Target, nitrogen regulatory protein P-II from Gammaproteobacteria: MNIKKITAIINEMQLDNVAKALCAHGVKGFTIHPVSGRGSYCNTYSKDGLVTHKQIEVYTTDVHAQKVAHLIMKTADLGLDSEGLVAITSVDELLWVYQQTAAQISDFNFIDTLRDSS

Starting antibody Fv: VH: EVQLLESGGGLVQPGGSLRLSCAASGFTISSYEMSWVRQAPGKGLEWVSSIYNLFGITYYADSVKGRFTISRDNSKNTLYLQMNSLRAEDTAVYYCARDGRGSKKKDYGMDVWGQGTTVTVSS VL: QAVLTQPASLSASPGASASLTCTLRSGLNAATQFIYWYQQKPGSPPQYLLRYLAEEYKQQGSGVPSRFSGSKDASANAGILLISGLQSEDEADYYCMIDLVEYEVFGGGTKLTVL

Here is the predicted structure of the unmutated complex.
């Protein structure tokens, strides 16, 4: 069993859309925190030369990782030069503090299709 | 010049199959999200299917899921739509479209369309 | 409930302005959604006009006249295509569209008549 960590750095304007999209696809566990950084196209600055984005961290299985990354990529896209990024990294082990046990495939879900086709 | 040319439409009986082709010139289809959009006679536009340039992820409208398959052949620079178990409701003009999202030039939306190919499903 | 609702028809005079609305169903927020607009004339494929999220996040299609513009009506949960200085050639069907990643959804279209 292979666990992947999806790390996404996105514009905060799209955070609500990304969070809703993740939940709608059965990805209900993710961590969000503010980040400050500088992208490849750095001609637009905040007051101290950094821009503020949100970092989203999702753990999932290798089977779902590309679809989770794709969902975030398309949902977060504003068409800016310095939009952010999505990284997929391998996790050697993921352990639940509450249960004192290792994660299993059944702990993760991704629903490929939205039921509301309208 | 950037162009899309659909082919493969025709008359088919219910339950039959057709394979639509969309030949692209002036750009590389593997660099873009590509879509099929249809329009029944006298009706509006209906999205059918897309193939995303990253990972080759495919999506389908619920009305065609399980019956239609989108694919591409990068060596021929050609997009396909395999349509099986055709129904009368599938009668439409089928357009091939390029989504400019993911291009280097910041072209967004379906910025290139073909002229369409007509599919008629009747007895 | 339809994902996108457009009025079936709209008439306006040459030289006037037309506002074409695209209303999102509840559960979707027009304020944070790119709305794409397409024009279709009889016998022709659709043509991309523009997309609009906000003034800072908008894009005009290549060769599309500046008299076409996008905006939002937040109180109505709607996007708006504004066509100013209407010309007879603007008589067409107009479709809005949104990308929900697994689904791309068109509105039902508005037939614009220039009288």

The site centres on the target helix carrying His70 and Lys74 and the following loop around Leu78, with further contacts near Met13 and along the C-terminal tail. Heavy- and light-chain residues take the prefixes H: and L:, target residues take none, and numbering is sequential along each chain. Every structure here, and every gain, loss or tie, is computed rather than measured. Each variant is built on and compared with the template, the best design so far.

## L:E102N

What happens when L:E102N trades an acid in CDR-L3 for a shorter amide? The prediction is level, and the template stays. L:Glu102 hydrogen-bonds to His25 and the Leu114 backbone, whereas asparagine only rests against His25. Those two bonds appear to add little.

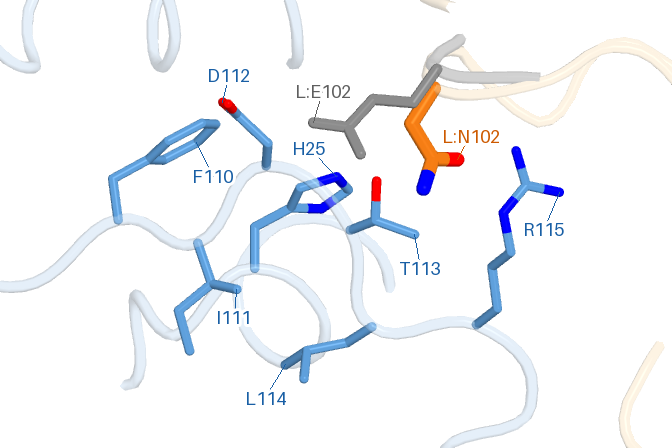
L:E102N near His25 and Leu114, with the old side chain gray, the new one orange and target residues blue. Here and below, any dashes link polar atoms that lie close in one sampled model; the text counts only contacts that most of the models share.

## H:F55Q

How does H:F55Q, a polar replacement for a CDR-H2 ring, fare? It comes out far behind in the prediction. H:Phe55 lies against Gln66, and the variant cannot be placed reliably on the target. A broad nonpolar face probably suits this end of the helix better than a flexible amide.

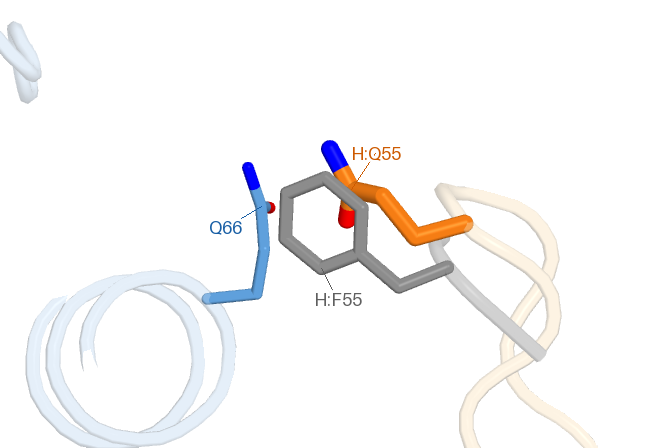
H:F55Q beside the target's Gln66.

## L:T32S

Does removing a methyl group from CDR-L1 with L:T32S matter? No real change is expected, so threonine stays. The hydrogen bond from its backbone to Asn17 fades to a glancing contact. Meanwhile H:Arg101 settles against Asp77 and L:Glu102 against Asp112, which may compensate.

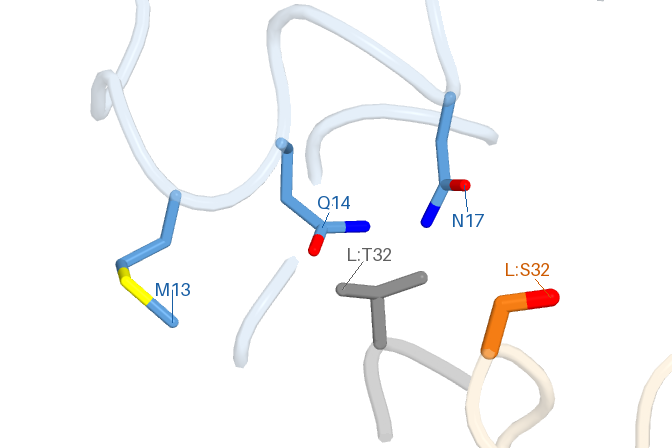
L:T32S with Met13, Gln14 and Asn17.

## H:E33F, H:Y52H, L:E102S and L:Y103R

What follows from combining H:E33F, H:Y52H, L:E102S and L:Y103R? The set is expected to hurt badly. In the template, H:Glu33 forms a salt bridge with Lys74, H:Tyr52 covers His70 and Lys74, L:Glu102 bonds to His25 and Leu114, and L:Tyr103 leans on Leu114. The variant has no dependable modelled arrangement. Losing the salt bridge is a plausible cost, but no single mutation can be blamed.

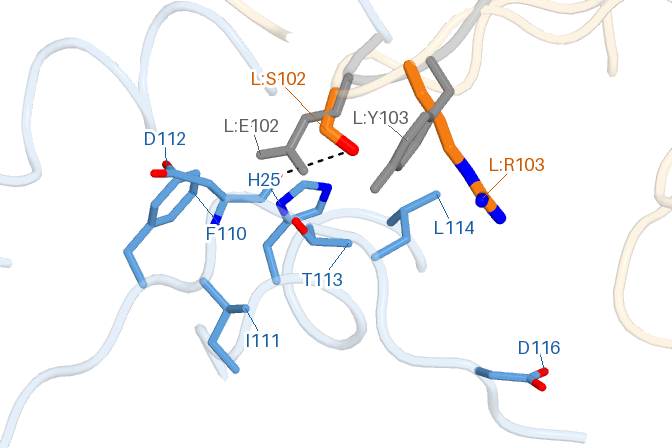
L:E102S and L:Y103R near His25, Asp112 and Leu114.

## L:Y103I

What does L:Y103I do by swapping a CDR-L3 ring for a branched chain? It ties with the template and is not kept. Packing on Leu114 gives way to a faint contact with Arg115, while L:Glu102 comes to rest on Asp112. The ring seems dispensable in this setting.

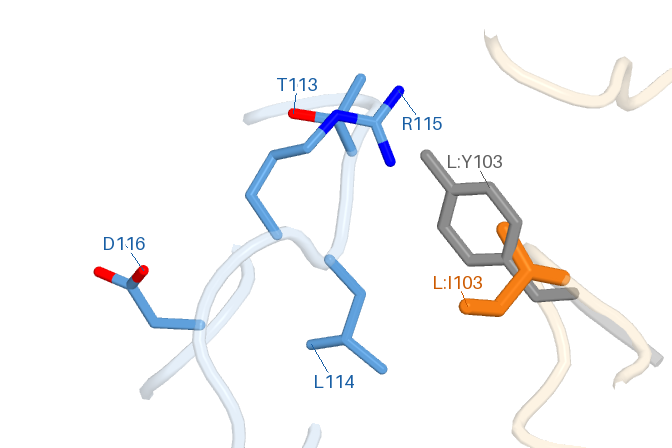
L:Y103I beside Leu114 and Arg115.

## L:R51Y

How is the framework mutation L:R51Y received? The prediction puts it far behind. L:Arg51 donates a hydrogen bond to the Leu78 backbone, and with tyrosine the position of the antibody becomes uncertain. A rigid, neutral ring may be unable to match arginine's reach and charge beside this loop.

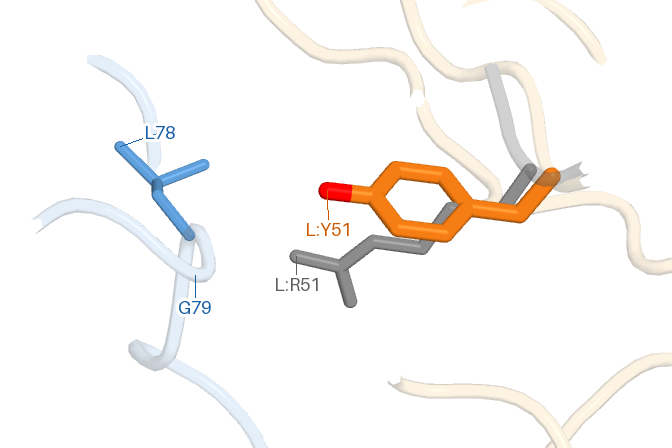
L:R51Y next to Leu78 and Gly79.

## L:F34Q

Where does L:F34Q, in CDR-L1, leave the design? It comes out behind. L:Phe34 packs against Leu78, while glutamine only grazes Asp77 and Leu78. New packing between L:Asp99 and Lys74 does not make up the difference, suggesting that Leu78 needs a hydrophobic partner.

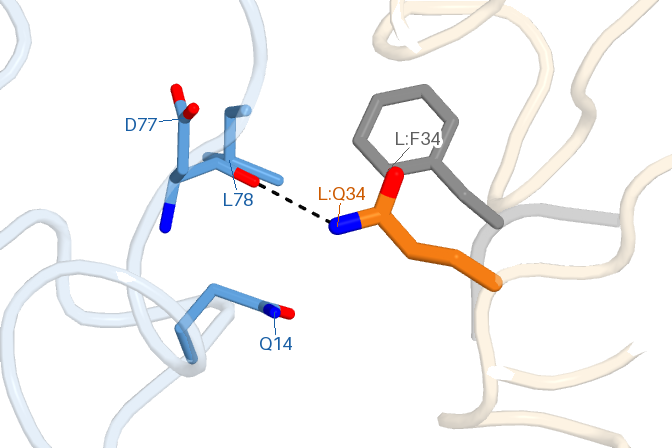
L:F34Q with Asp77 and Leu78.

## H:Y52W

What is the effect of enlarging a CDR-H2 ring with H:Y52W? It is expected to help, and this variant becomes the template. Tyrosine lies on His70 and Lys74, whereas tryptophan spans His70 and Met73, and nearby H:Phe55 gains contact with Ile88. The likely benefit is fuller burial of the target's nonpolar surface.

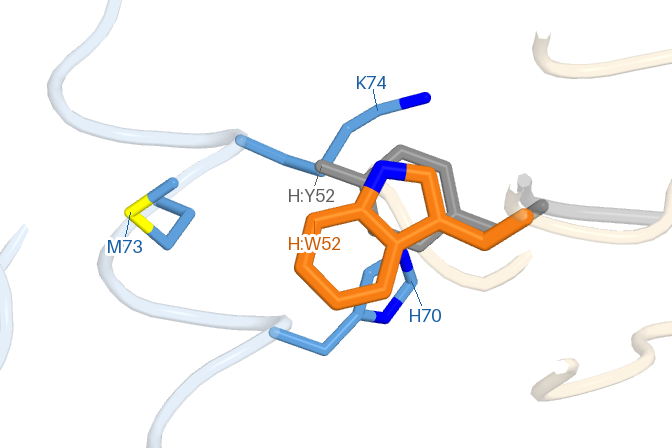
H:Y52W among His70, Met73 and Lys74.

## L:T32S, L:L53Y, L:E102D and L:E104Y

How do L:T32S, L:L53Y, L:E102D and L:E104Y perform together? They come out ahead in the prediction, and all four enter the template.

L:Ser32 hydrogen-bonds to Asn17, as threonine's backbone does before the change. In CDR-L2, L:Tyr53 bonds to Gln14 and Asn17, where leucine only brushes Met13 and Leu78. L:Asp102 leaves His25 for the tail, packing on Thr113 and bonding to its side chain and backbone, while its own backbone bonds to Arg115. It also sits near the like charge of Asp112. L:Tyr104 adds a hydrogen bond to Lys74, where glutamate has no lasting contact. This variant alone cannot divide the credit.

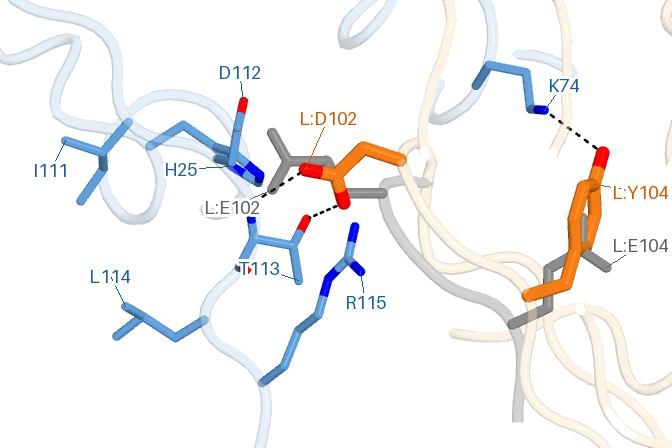
L:E102D and L:E104Y with His25, Lys74, Thr113 and Arg115.

## L:D102E

What if L:D102E alone restores the longer acid? The predicted result is a draw, and aspartate remains. Glutamate gives up the Thr113 and Arg115 bonds, regains His25, and packs on Asp112 despite their shared charge. The two acids seem to find different contacts of similar worth.

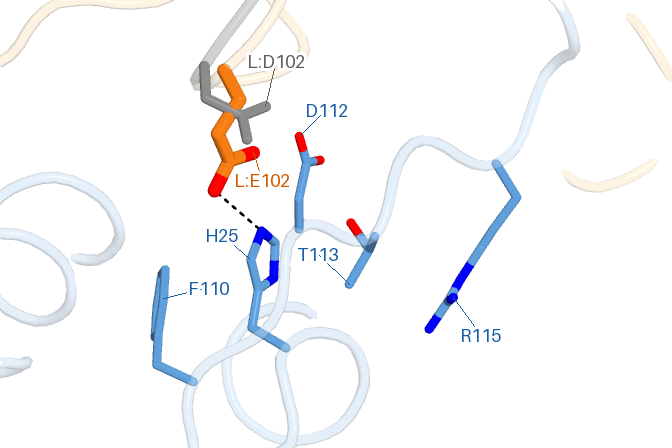
L:D102E near His25, Asp112 and Thr113.

## L:Y53S

Does shrinking the CDR-L2 tyrosine with L:Y53S change anything? It is expected to be neutral, leaving the template as it is. Serine loses the Gln14 and Asn17 bonds and finds no steady partner. Elsewhere, H:Tyr108 engages Asp77 and L:Arg51 bonds to the Leu78 backbone. Either the tyrosine's bonds are worth little or these gains offset them.

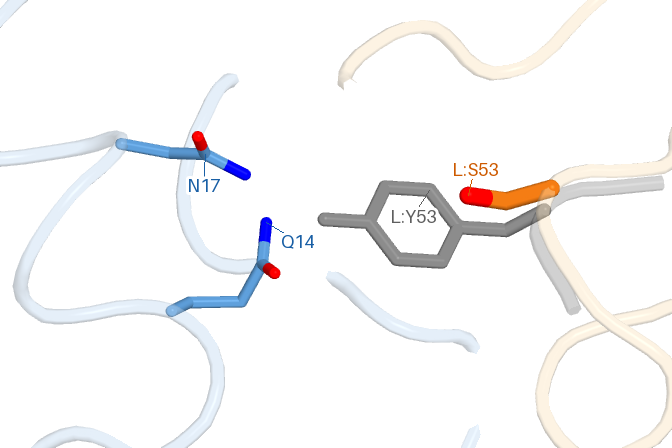
L:Y53S beside Gln14 and Asn17.

## L:Y53L

And what about L:Y53L, which returns this position to leucine? This variant comes out ahead and becomes the template. Leucine also forfeits both hydrogen bonds and merely skims Leu78. However, L:Arg51 gains a salt bridge with Asp77, L:Gln59 bonds to the Leu78 backbone, and L:Asp99 packs against Lys74. Leucine's own contacts do not explain the gain, which may come from better seating of its neighbours.

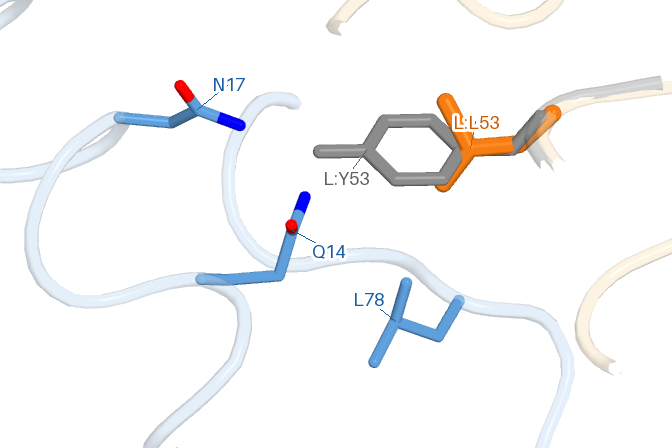
L:Y53L with Gln14, Asn17 and Leu78.

## L:D102G

What comes of removing the side chain altogether with L:D102G? The mutation is expected to hurt greatly. The bonds to Thr113 and Arg115 vanish, leaving glycine in marginal contact with His70. H:Tyr60 loses its backbone bond to Arg115, H:Asp62 its packing there, and H:Ile57 its packing on His70, although H:Tyr108 gains Asp77. Since asparagine and glutamate are tolerated in other variants, the loop probably needs a polar side chain here, or suffers from glycine's flexibility.

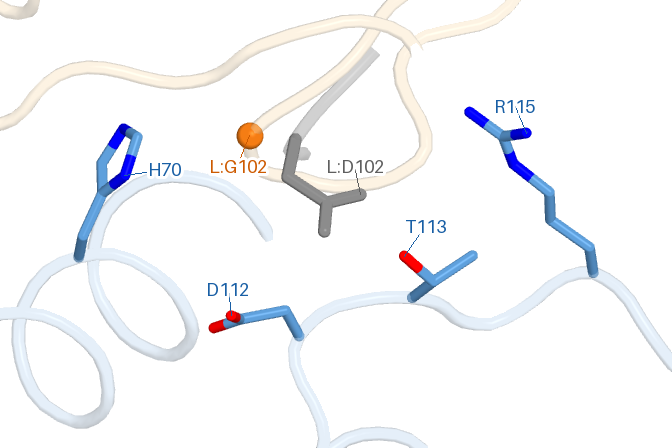
L:D102G with His70, Thr113 and Arg115.

## H:T58I, L:N29D, L:D102E and L:Y104I

How does a variant with H:T58I, L:N29D, L:D102E and L:Y104I compare? It falls behind in the prediction. The first two positions have no persistent target contact before or after. L:Glu102 exchanges the tail hydrogen bonds for one to His25, and L:Ile104 loses tyrosine's bond to Lys74. The bonds from L:Gln59 to Leu78 and L:Leu100 to Thr113 also go, as does L:Asp99's packing on Lys74. Because L:D102E is neutral on an earlier template, L:Y104I is a reasonable suspect, though it is not tested alone.

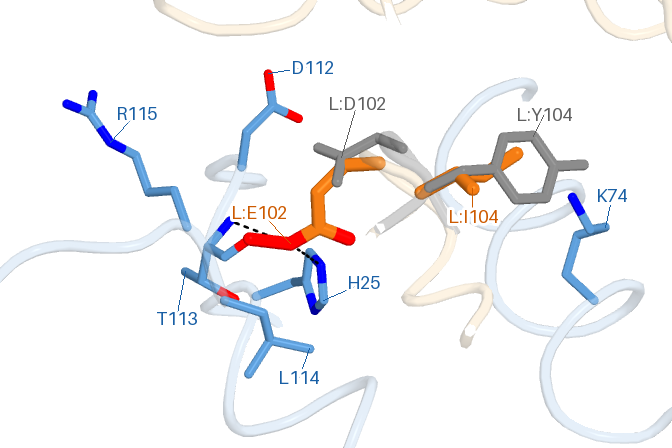
L:D102E and L:Y104I near His25, Lys74 and Thr113.

## H:E33Q

What happens when H:E33Q removes a CDR-H1 charge but keeps the shape? It is expected to hurt. The salt bridge with Lys74 becomes an ordinary hydrogen bond, and packing is lost between H:Ile57 and His70 and between L:Asp99 and Lys74. New contacts of H:Leu54 with Met73, H:Arg101 with Lys74 and L:Val101 with His70 do not compensate, so the charge itself appears to matter.

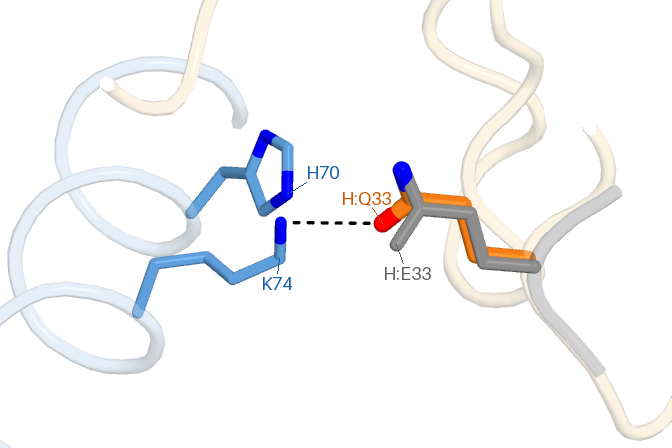
H:E33Q beside His70 and Lys74.

## The resulting design

The best design overall comes from the L:Y53L variant. It differs from the start by H:Y52W, L:T32S, L:E102D and L:E104Y, and comes out far ahead of it, with a confidently predicted interface.

Its sequence: VH: EVQLLESGGGLVQPGGSLRLSCAASGFTISSYEMSWVRQAPGKGLEWVSSIWNLFGITYYADSVKGRFTISRDNSKNTLYLQMNSLRAEDTAVYYCARDGRGSKKKDYGMDVWGQGTTVTVSS VL: QAVLTQPASLSASPGASASLTCTLRSGLNAASQFIYWYQQKPGSPPQYLLRYLAEEYKQQGSGVPSRFSGSKDASANAGILLISGLQSEDEADYYCMIDLVDYYVFGGGTKLTVL

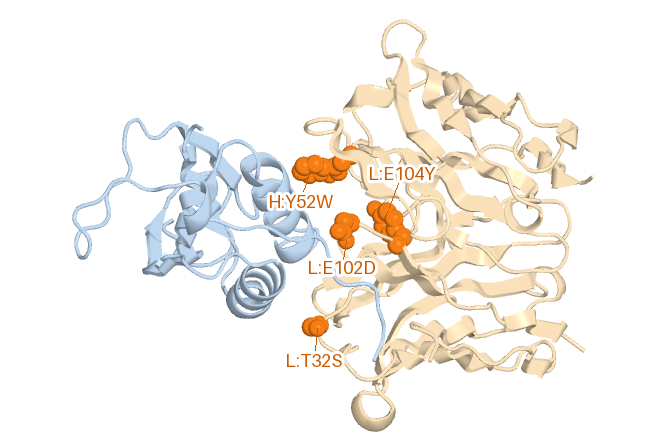
The final complex, with the target pale blue, the binder pale orange and side chains that differ from the start as orange spheres.

## What the target wants

Along the helix, the predictions favor large aromatic side chains: H:Trp52 over His70 and Met73, and H:Phe55 against Gln66 and Ile88. They favor negative charge around Lys74, supplied by H:Glu33 and L:Asp99, with a possible contribution from the L:Tyr104 hydrogen bond. At the following loop, they favor hydrophobic L:Phe34 on Leu78 and positively charged L:Arg51 beside Asp77, with leucine preferred to tyrosine at L:53. Facing the tail, L:102 does well with an acid or an amide.

The changes to avoid are glutamine in place of either phenylalanine, neutralizing H:Glu33, tyrosine at L:51 and glycine at L:102. The predictions leave more freedom at L:32 and L:103, where serine and isoleucine respectively make little difference.